# Antibody Fv variants against a staphylococcal YpoC-like protein

The binder covered a mostly helical surface of a YpoC-like domain-containing protein from Staphylococcus, where hydrophobic side chains lay among acidic, polar and basic ones. Nothing was measured: all structures and effects on binding were predicted by a model.

Target sequence: MIDYKSQFLDLEHQLDALATKRLVGKPPSFELLDDYYHLLISYFKDINHISSIEALDDVHLIIKPFNLEERLTYILQRKHHYMGYQQMKTLKSELIKMHAAYRVRYEDDGAS

Starting Fv: VH: QVQLQESGPGLVKPSETLSLTCTVSGFSVSGYNFHWVRQAPGKGLEWLGVIWLDGSTIYNTPFTSRLTISVDTSKNQFSLKLSSVTAADTAVYYCARMRISYFSHWGQGTLVTVSS VL: EIVLTQSPDFQSVTPKEKVTITCRASQSIDDDLHWYQQKPDQSPKLLIKHASTLESGIPSRFSGSGSGTDFTLTINSLEAEDAATYYCQQAWGGRATFGQGTKLEIK

Backbone model:
């Protein structure tokens, strides 16, 4: 089982430390930004039970944020920039909230 | 279905500005990204740049001083201007749309020849 | 800038043979590597997306593999209509780049 919350916090701690030095979007941040993107995509795939992002065309995705395809296009093209990092954090937070709401609605019906 | 069509002059004189338009049908250009890619005769594909709805652009490094990409949402069009052209700019010019990281839609291409 | 290097540049092949084309990225791009076919006087046509996912309507004799820096396009049992130039492409680093192309001809 992948602990996504812990891994996001670790990467964000490192990237935010670079941000205070104005280094997000510079070479020291590139590997961490790639790792963040990879973790974000892995999380999206896991919560939707898909193996590849080409399934974005699938009309039965369980968790699909608004404008996802355009946002992922923007993110990937600006992954090594500060604004790309900000958009990745926004999408991660949105996915976490949507996934939590889905579990309450559809997976914990016996507890309520 | 999305369709892209390039248009513009097929012949441009050296030192002048190459100007092309891509007309988009099947949906509005707003909310999407649009790219220009070119191919010199007998050569490979070369990405030129991209424009977003908010007017932001990324240009391939060799072209940053000569290239302007713009969008007119009222006409569902985006445009390319390449200044100070030489024979090296002779190519087929494509407009394209990227989905995530691959080009999902291509125009038919238009040949632009730079010659006296 | 992420440079994509294809091999070979040119290959003359016999119908029904297996063809392998490679693409090497100058840095890791995960699985964000895509393959196109281009016939003379035509626009590029998407074959494979995300290293290994076959585009709808593309014959199953085409397949892709790889991740990181080393990628392969395979054509099992080449057909005459497969004579074309093949390109790999990425946009992992925010700027799209293409390999230099591999031209396949039929013997």
């Amino acid at each position: 089982m992948i602990d996504y919350k812990s891994q996001f916090l670790d990467l964000e701690h490192q990237l935010d430390a670079l941000a205070t030095k104005r280094l997000v979007g510079k070479p020291p941040s590139f590997e961490l930004l790639d790792d963040y993107y990879h973790l974000l995509i892995s999380y999206f795939k896991d919560i939707n039970h898909i193996s590849s992002i080409e399934a974005l065309d699938d009309v039965h995705l369980i968790i699909k944020p608004f404008n996802l395809e355009e946002r992922l296009t923007y993110i990937l093209q600006r992954k090594h920039h500060y604004m790309g990092y900000q958009q990745m954090k926004t999408l991660k937070s949105e996915l976490i909230k949507m996934h939590a709401a889905y579990r309450v609605r559809y997976e914990d019906d016996g507890a309520s | 279905q999305v369709q892209l069509q390039e248009s513009g002059p097929g012949l441009v004189k050296p030192s002048e500005t190459l100007s092309l338009t891509c007309t988009v049908s099947g949906f509005s250009v707003s909310g999407y990204n649009f790219h220009w890619v070119r191919q010199a005769p007998g050569k490979g594909l070369e990405w030129l740049g991209v424009i977003w709805l908010d007017g932001s652009t990324i240009y391939n490094t060799p072209f940053t001083s000569r290239l302007t990409i713009s969008v007119d949402t009222s006409k569902n069009q985006f445009s390319l201007k390449l200044s100070s052209v030489t024979a090296a700019d002779t190519a087929v010019y494509y407009c394209a749309r990227m989905r995530i990281s691959y080009f999902s839609h291509w125009g038919q291409g238009t040949l632009v020849t730079v010659s006296s | 800038e992420i440079v994509l290097t294809q091999s070979p540049d040119f290959q003359s092949v016999t119908p029904k043979e297996k063809v392998t084309i490679t693409c090497r990225a100058s840095q890791s791009i995960d699985d964000d590597l895509h393959w196109y076919q281009q016939k003379p006087d035509q626009s590029p046509k998407l074959l494979i997306k995300h290293a290994s996912t076959l585009e709808s309507g593309i014959p199953s004799r085409f397949s892709g593999s790889g991740s990181g820096t080393d990628f392969t396009l395979t054509i099992n049992s080449l057909e005459a209509e497969d004579a074309a130039t093949y390109y790999c492409q990425q946009a992992w680093g925010g700027r799209a780049t293409f390999g230099q192309g591999t031209k396949l001809e039929i013997k």

Residues are numbered sequentially along each chain, not by an antibody scheme. The heavy chain mainly covered the target helix spanning E69 to R78, while the light chain reached target Y37, H38, I53, E54, L76 and K79. Each variant was built on and compared with the reference, meaning the best design up to that point.

## 1. Light D32→W and W92→E

With light D32→W and W92→E, the Fv was predicted to bind more weakly than the reference. Light D32 in CDR-L1 had only grazed target L76, whereas light W92 in CDR-L3 had rested against target D34, Y37, L76 and K79. The variant could not be placed reliably, and neither edit could be blamed alone.

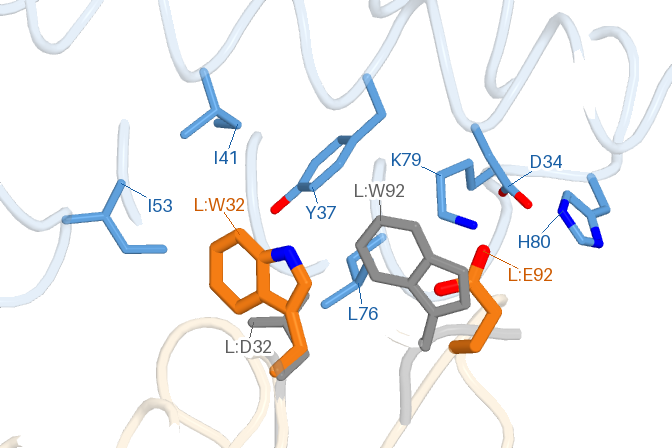
Light D32→W and W92→E laid onto the reference pose near target Y37, L76 and K79, with old side chains gray, new ones orange and target residues blue. Throughout, dashed lines are the polar contacts of just the one model drawn; only those that persist from model to model count as bonds in the text.

## 2. Heavy W52→H and L53→K

Affinity with heavy W52→H and L53→K was estimated to be lower than that of the reference. In CDR-H2, W52 had covered target T73 and Y74, while L53 had no stable contact. No dependable pose emerged. A smaller, more polar ring may have covered the helix less well, although the added lysine could also have contributed.

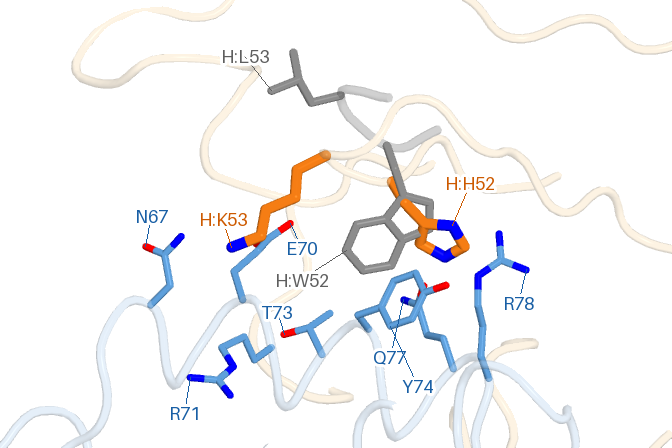
Heavy W52→H and L53→K laid onto the reference pose near target E70, T73 and Y74.

## 3. Light G94→V

For light G94→V, the computed consequence was a loss of binding. This CDR-L3 glycine had lightly touched target L76 and Q77. The variant's placement was uncertain, but a branched side chain may have crowded the site or restricted the loop's backbone.

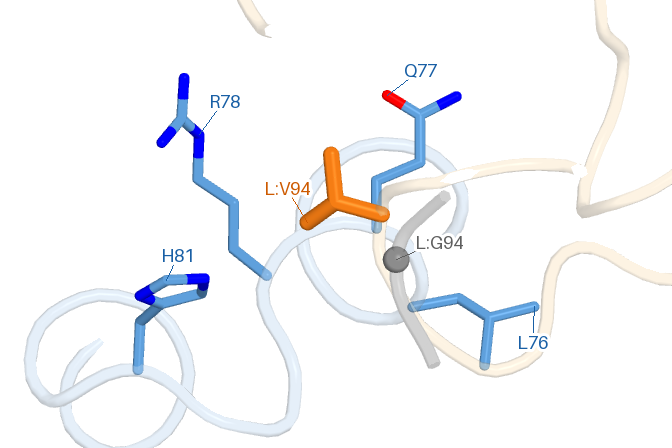
Light G94→V laid onto the reference pose beside target L76 and Q77.

## 4. Heavy Y32→F and light G94→A

Heavy Y32→F with light G94→A looked about neutral in the prediction and was not retained. Heavy F32 in CDR-H1 lay against target E70, which the tyrosine had only brushed, and light A94 grazed target Q77. Small contact gains elsewhere came with losses, including the hydrogen bond from heavy H35 to target Q77.

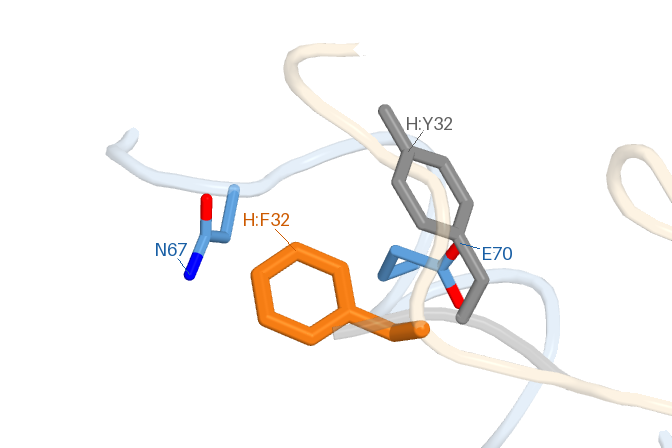
Heavy Y32→F beside target N67 and E70.

## 5. Light D30→E and W92→Y

The predicted outcome of light D30→E and W92→Y was a loss of affinity. Light D30 in CDR-L1 had hydrogen-bonded to target H38, and light W92 had lain across target Y37, L76 and K79. Both edits preserved chemical class while altering reach or shape, but without a reliable pose the cause remained open.

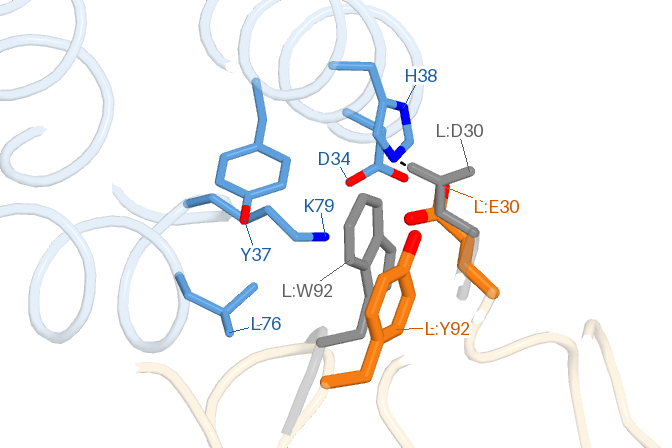
Light D30→E and W92→Y near target Y37, H38, L76 and K79.

## 6. Heavy V50→Y

Heavy V50→Y was expected to lower affinity for the target. The CDR-H2 valine had made marginal contact with target Q77, and the tyrosine variant gave no well-defined complex. The much larger ring may have lacked room.

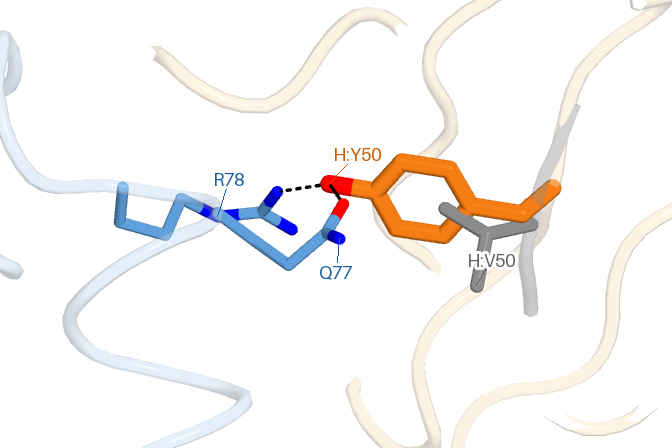
Heavy V50→Y beside target Q77 and R78.

## 7. Light K49→N

The light K49→N variant was predicted to bind more weakly than the reference. This framework lysine had lain against target E54. The new contacts could not be established, but a short, neutral asparagine plausibly gave up both reach and attraction to an acidic patch.

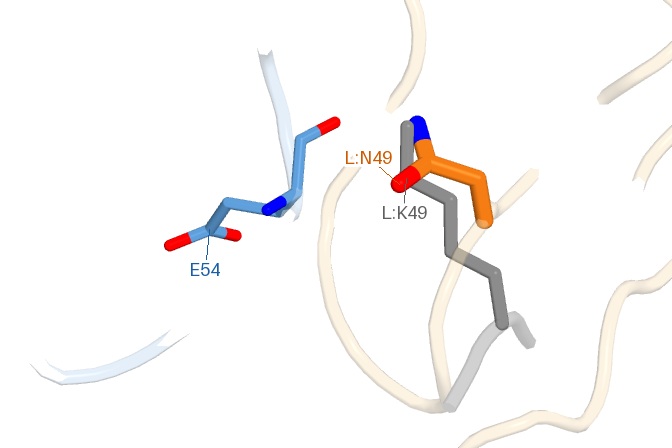
Light K49→N beside target E54.

## 8. Light D32→Y

Affinity with light D32→Y was estimated to be far higher than that of the reference. Where aspartate had scarcely reached target L76, tyrosine nestled against target Y37, I53 and L76 and hydrogen-bonded to Y37. Replacing a charge with a ring probably suited this hydrophobic patch, outweighing the lost hydrogen bond between heavy H35 and target Q77. This variant became the reference.

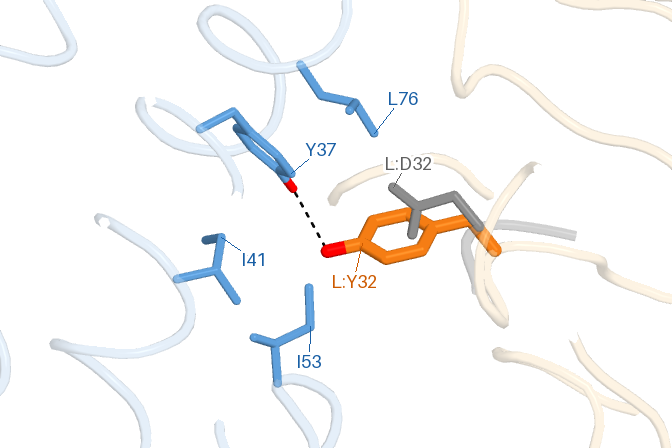
Light D32→Y among target Y37, I41, I53 and L76.

## 9. Heavy S101→V

For heavy S101→V, the computed consequence was a large loss of binding. The CDR-H3 serine had only skimmed target L76, and the variant had no trustworthy pose. So slight a contact did not explain the loss, though tight space or a disturbed loop shape might.

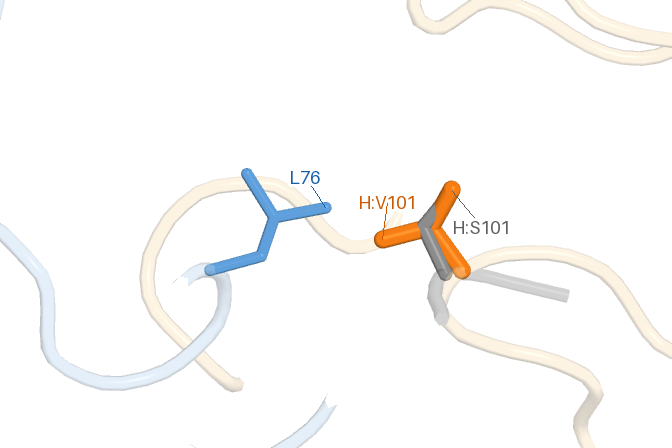
Heavy S101→V beside target L76.

## 10. Heavy I100→S

Heavy I100→S looked like a step backward in predicted affinity. The CDR-H3 isoleucine had pressed against target L56, E69 and L72. Serine kept the backbone hydrogen bond to target T73 and added one to Q77, but lost that packing, and heavy N33 lost its bonds to target E70. Backbone bonding apparently could not replace side-chain bulk.

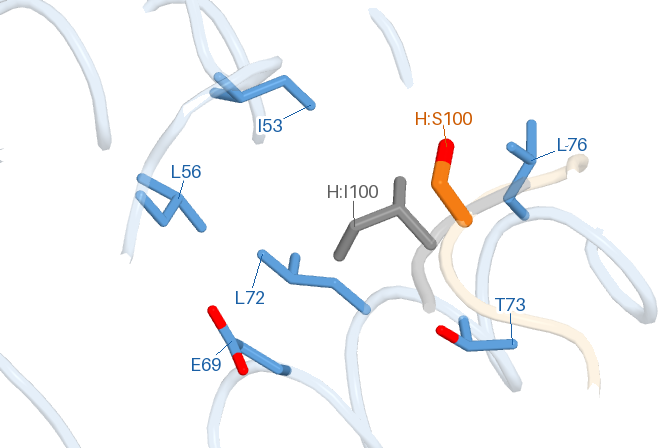
Heavy I100→S near target L56, E69, L72 and T73.

## 11. Heavy Y32→W and S101→Y

The predicted outcome of heavy Y32→W and S101→Y was a large loss of affinity. The original residues had made glancing contacts with target E70 and L76, respectively, and the variant could not be positioned with confidence. Variant 9 cast suspicion on enlarging heavy S101, although the two edits were not separated here.

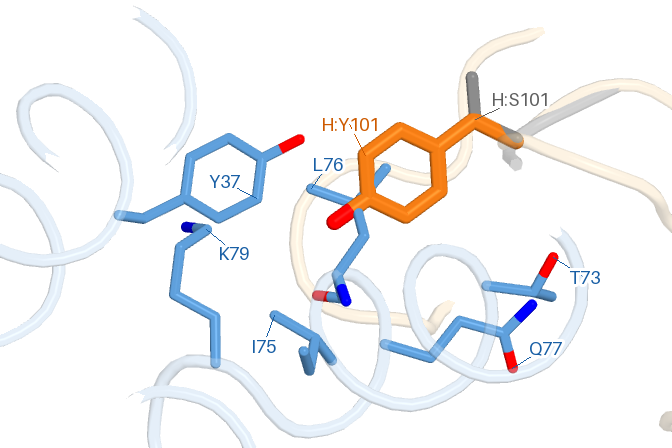
Heavy S101→Y laid onto the reference pose near target T73, L76 and Q77.

## 12. Heavy I58→D

Heavy I58→D was expected to raise affinity for the target. In CDR-H2, isoleucine had merely leaned on target R78, whereas aspartate formed a salt bridge with it, the likely source of the gain. Heavy G31, N33 and D54 gained hydrogen bonds to target N67, E70 and Y74, respectively. Light K49 lost a salt bridge to target D57, and light W92 its backbone bond to target K79. The edit was carried forward.

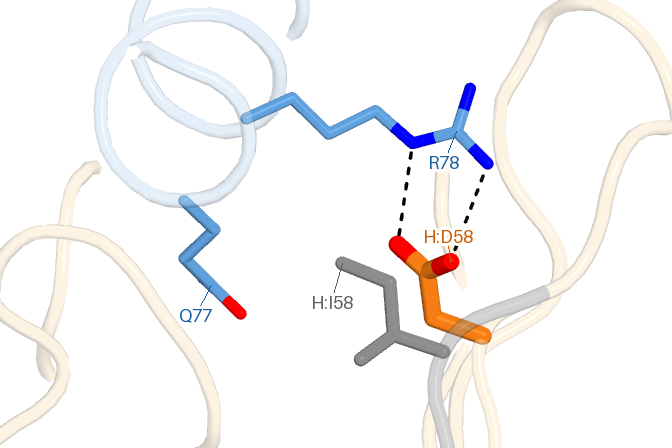
Heavy I58→D beside target Q77 and R78.

## 13. Light W92→S

The light W92→S variant was predicted to bind about as strongly as the reference and was not retained. Tryptophan's packing against target Y37, H38, L76 and K79 gave way to a backbone hydrogen bond to Q77. That bond and a new salt bridge from heavy D54 to target R78 may have compensated. The large ring thus appeared dispensable in this background.

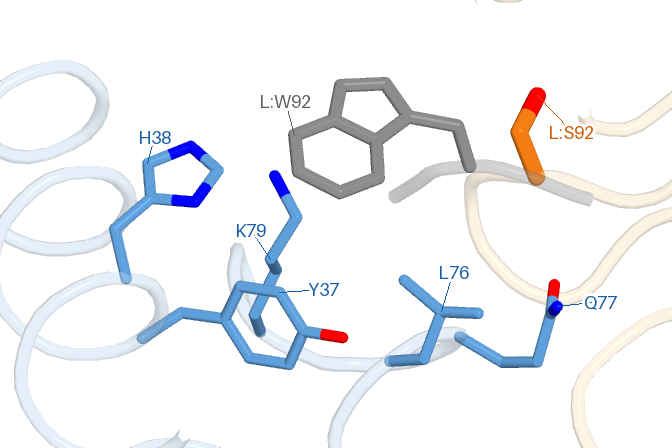
Light W92→S near target Y37, L76, Q77 and K79.

## 14. Heavy Y32→R and light A96→I

Affinity with heavy Y32→R and light A96→I was estimated to be higher than that of the reference. Arginine lay against target E70 as tyrosine had, without a salt bridge. In CDR-L3, isoleucine reached target Q77, where alanine had made no lasting contact. Backbone hydrogen bonds also formed from heavy T57 to target R78 and from light W92 to target K79. Either charge complementarity or added packing could have helped, and both edits were carried forward.

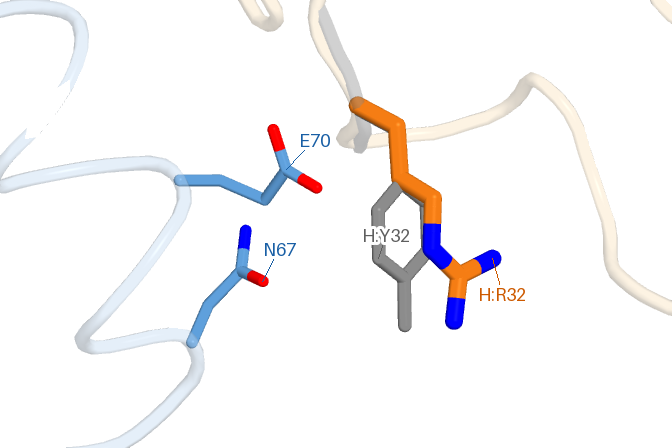
Heavy Y32→R beside target N67 and E70.

## 15. Heavy Y102→P

For heavy Y102→P, computed binding showed no clear difference, and the reference stood. The CDR-H3 tyrosine had barely reached target E54, and proline made no consistent contact, suggesting that this side chain contributed little.

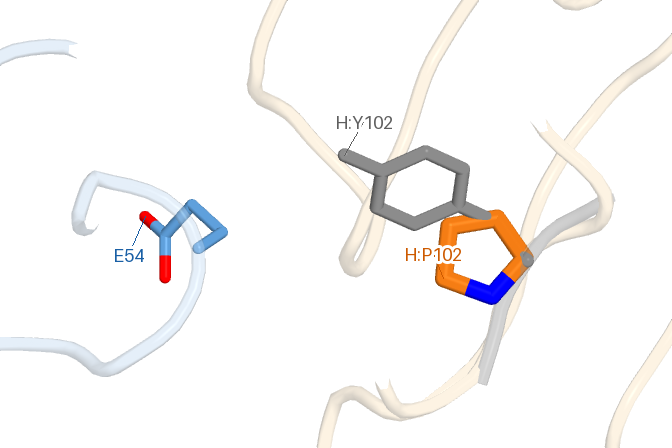
Heavy Y102→P near target E54.

## 16. Heavy I100→R and light G93→L

Heavy I100→R with light G93→L looked level with the reference in predicted affinity and was not retained. Like isoleucine, arginine contacted target L72 and kept the backbone bond to T73. It also formed a salt bridge with target E69 and exchanged packing against I53 for a hydrogen bond to its backbone. Light L93 met target K79 and H80, where glycine had grazed L76 and Q77. Lost hydrogen bonds to target R78 and H38 may have offset these additions.

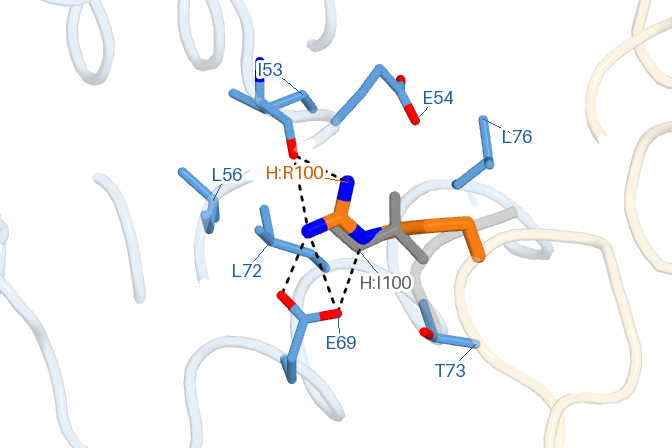
Heavy I100→R near target I53, E69, L72 and T73.

## The best design

The best design was variant 14: VH: QVQLQESGPGLVKPSETLSLTCTVSGFSVSGRNFHWVRQAPGKGLEWLGVIWLDGSTDYNTPFTSRLTISVDTSKNQFSLKLSSVTAADTAVYYCARMRISYFSHWGQGTLVTVSS VL: EIVLTQSPDFQSVTPKEKVTITCRASQSIDDYLHWYQQKPDQSPKLLIKHASTLESGIPSRFSGSGSGTDFTLTINSLEAEDAATYYCQQAWGGRITFGQGTKLEIK

It carried light D32→Y and A96→I together with heavy Y32→R and I58→D. It was predicted to bind far better than the starting Fv, and its interface was modelled with confidence.

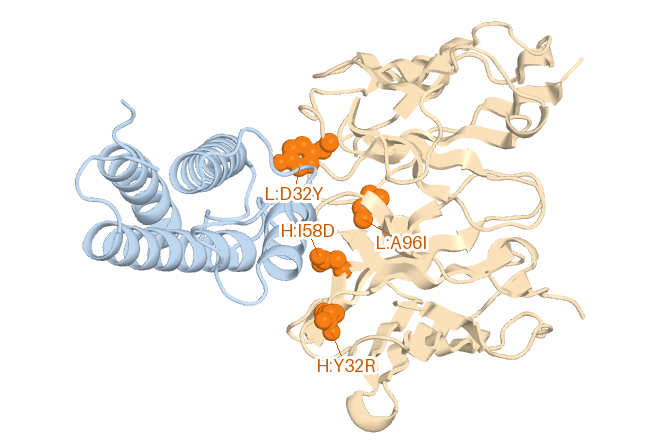
The whole final complex, with the target pale blue, the binder pale orange and side chains that differ from the start as orange spheres.

## What the predictions favored

The clearest preference was for tyrosine at light 32, against the hydrophobic patch around target Y37 and L76, followed by aspartate at heavy 58, opposite target R78. Arginine at heavy 32 and isoleucine at light 96 were favored as a pair. Around these, heavy W52 covered target T73 and Y74, heavy N33 hydrogen-bonded to target E70, and heavy R97 and R99 paired with the acidic cluster of target D57, E69 and E70.

Heavy 100 appeared to need a side chain long enough to reach target L72, though not necessarily a hydrophobic one. Heavy 102 tolerated proline. Light 92 tolerated serine despite tryptophan's broad contacts, although paired edits placing glutamate or tyrosine there fared worse.

The predictions argued most strongly against enlarging heavy S101. They also disfavored tyrosine at heavy 50, valine at light 94, asparagine at light 49, and histidine with lysine at heavy 52 and 53. Overall, they favored matching the target's charges and covering its hydrophobic patch while keeping heavy 101 and light 94 small.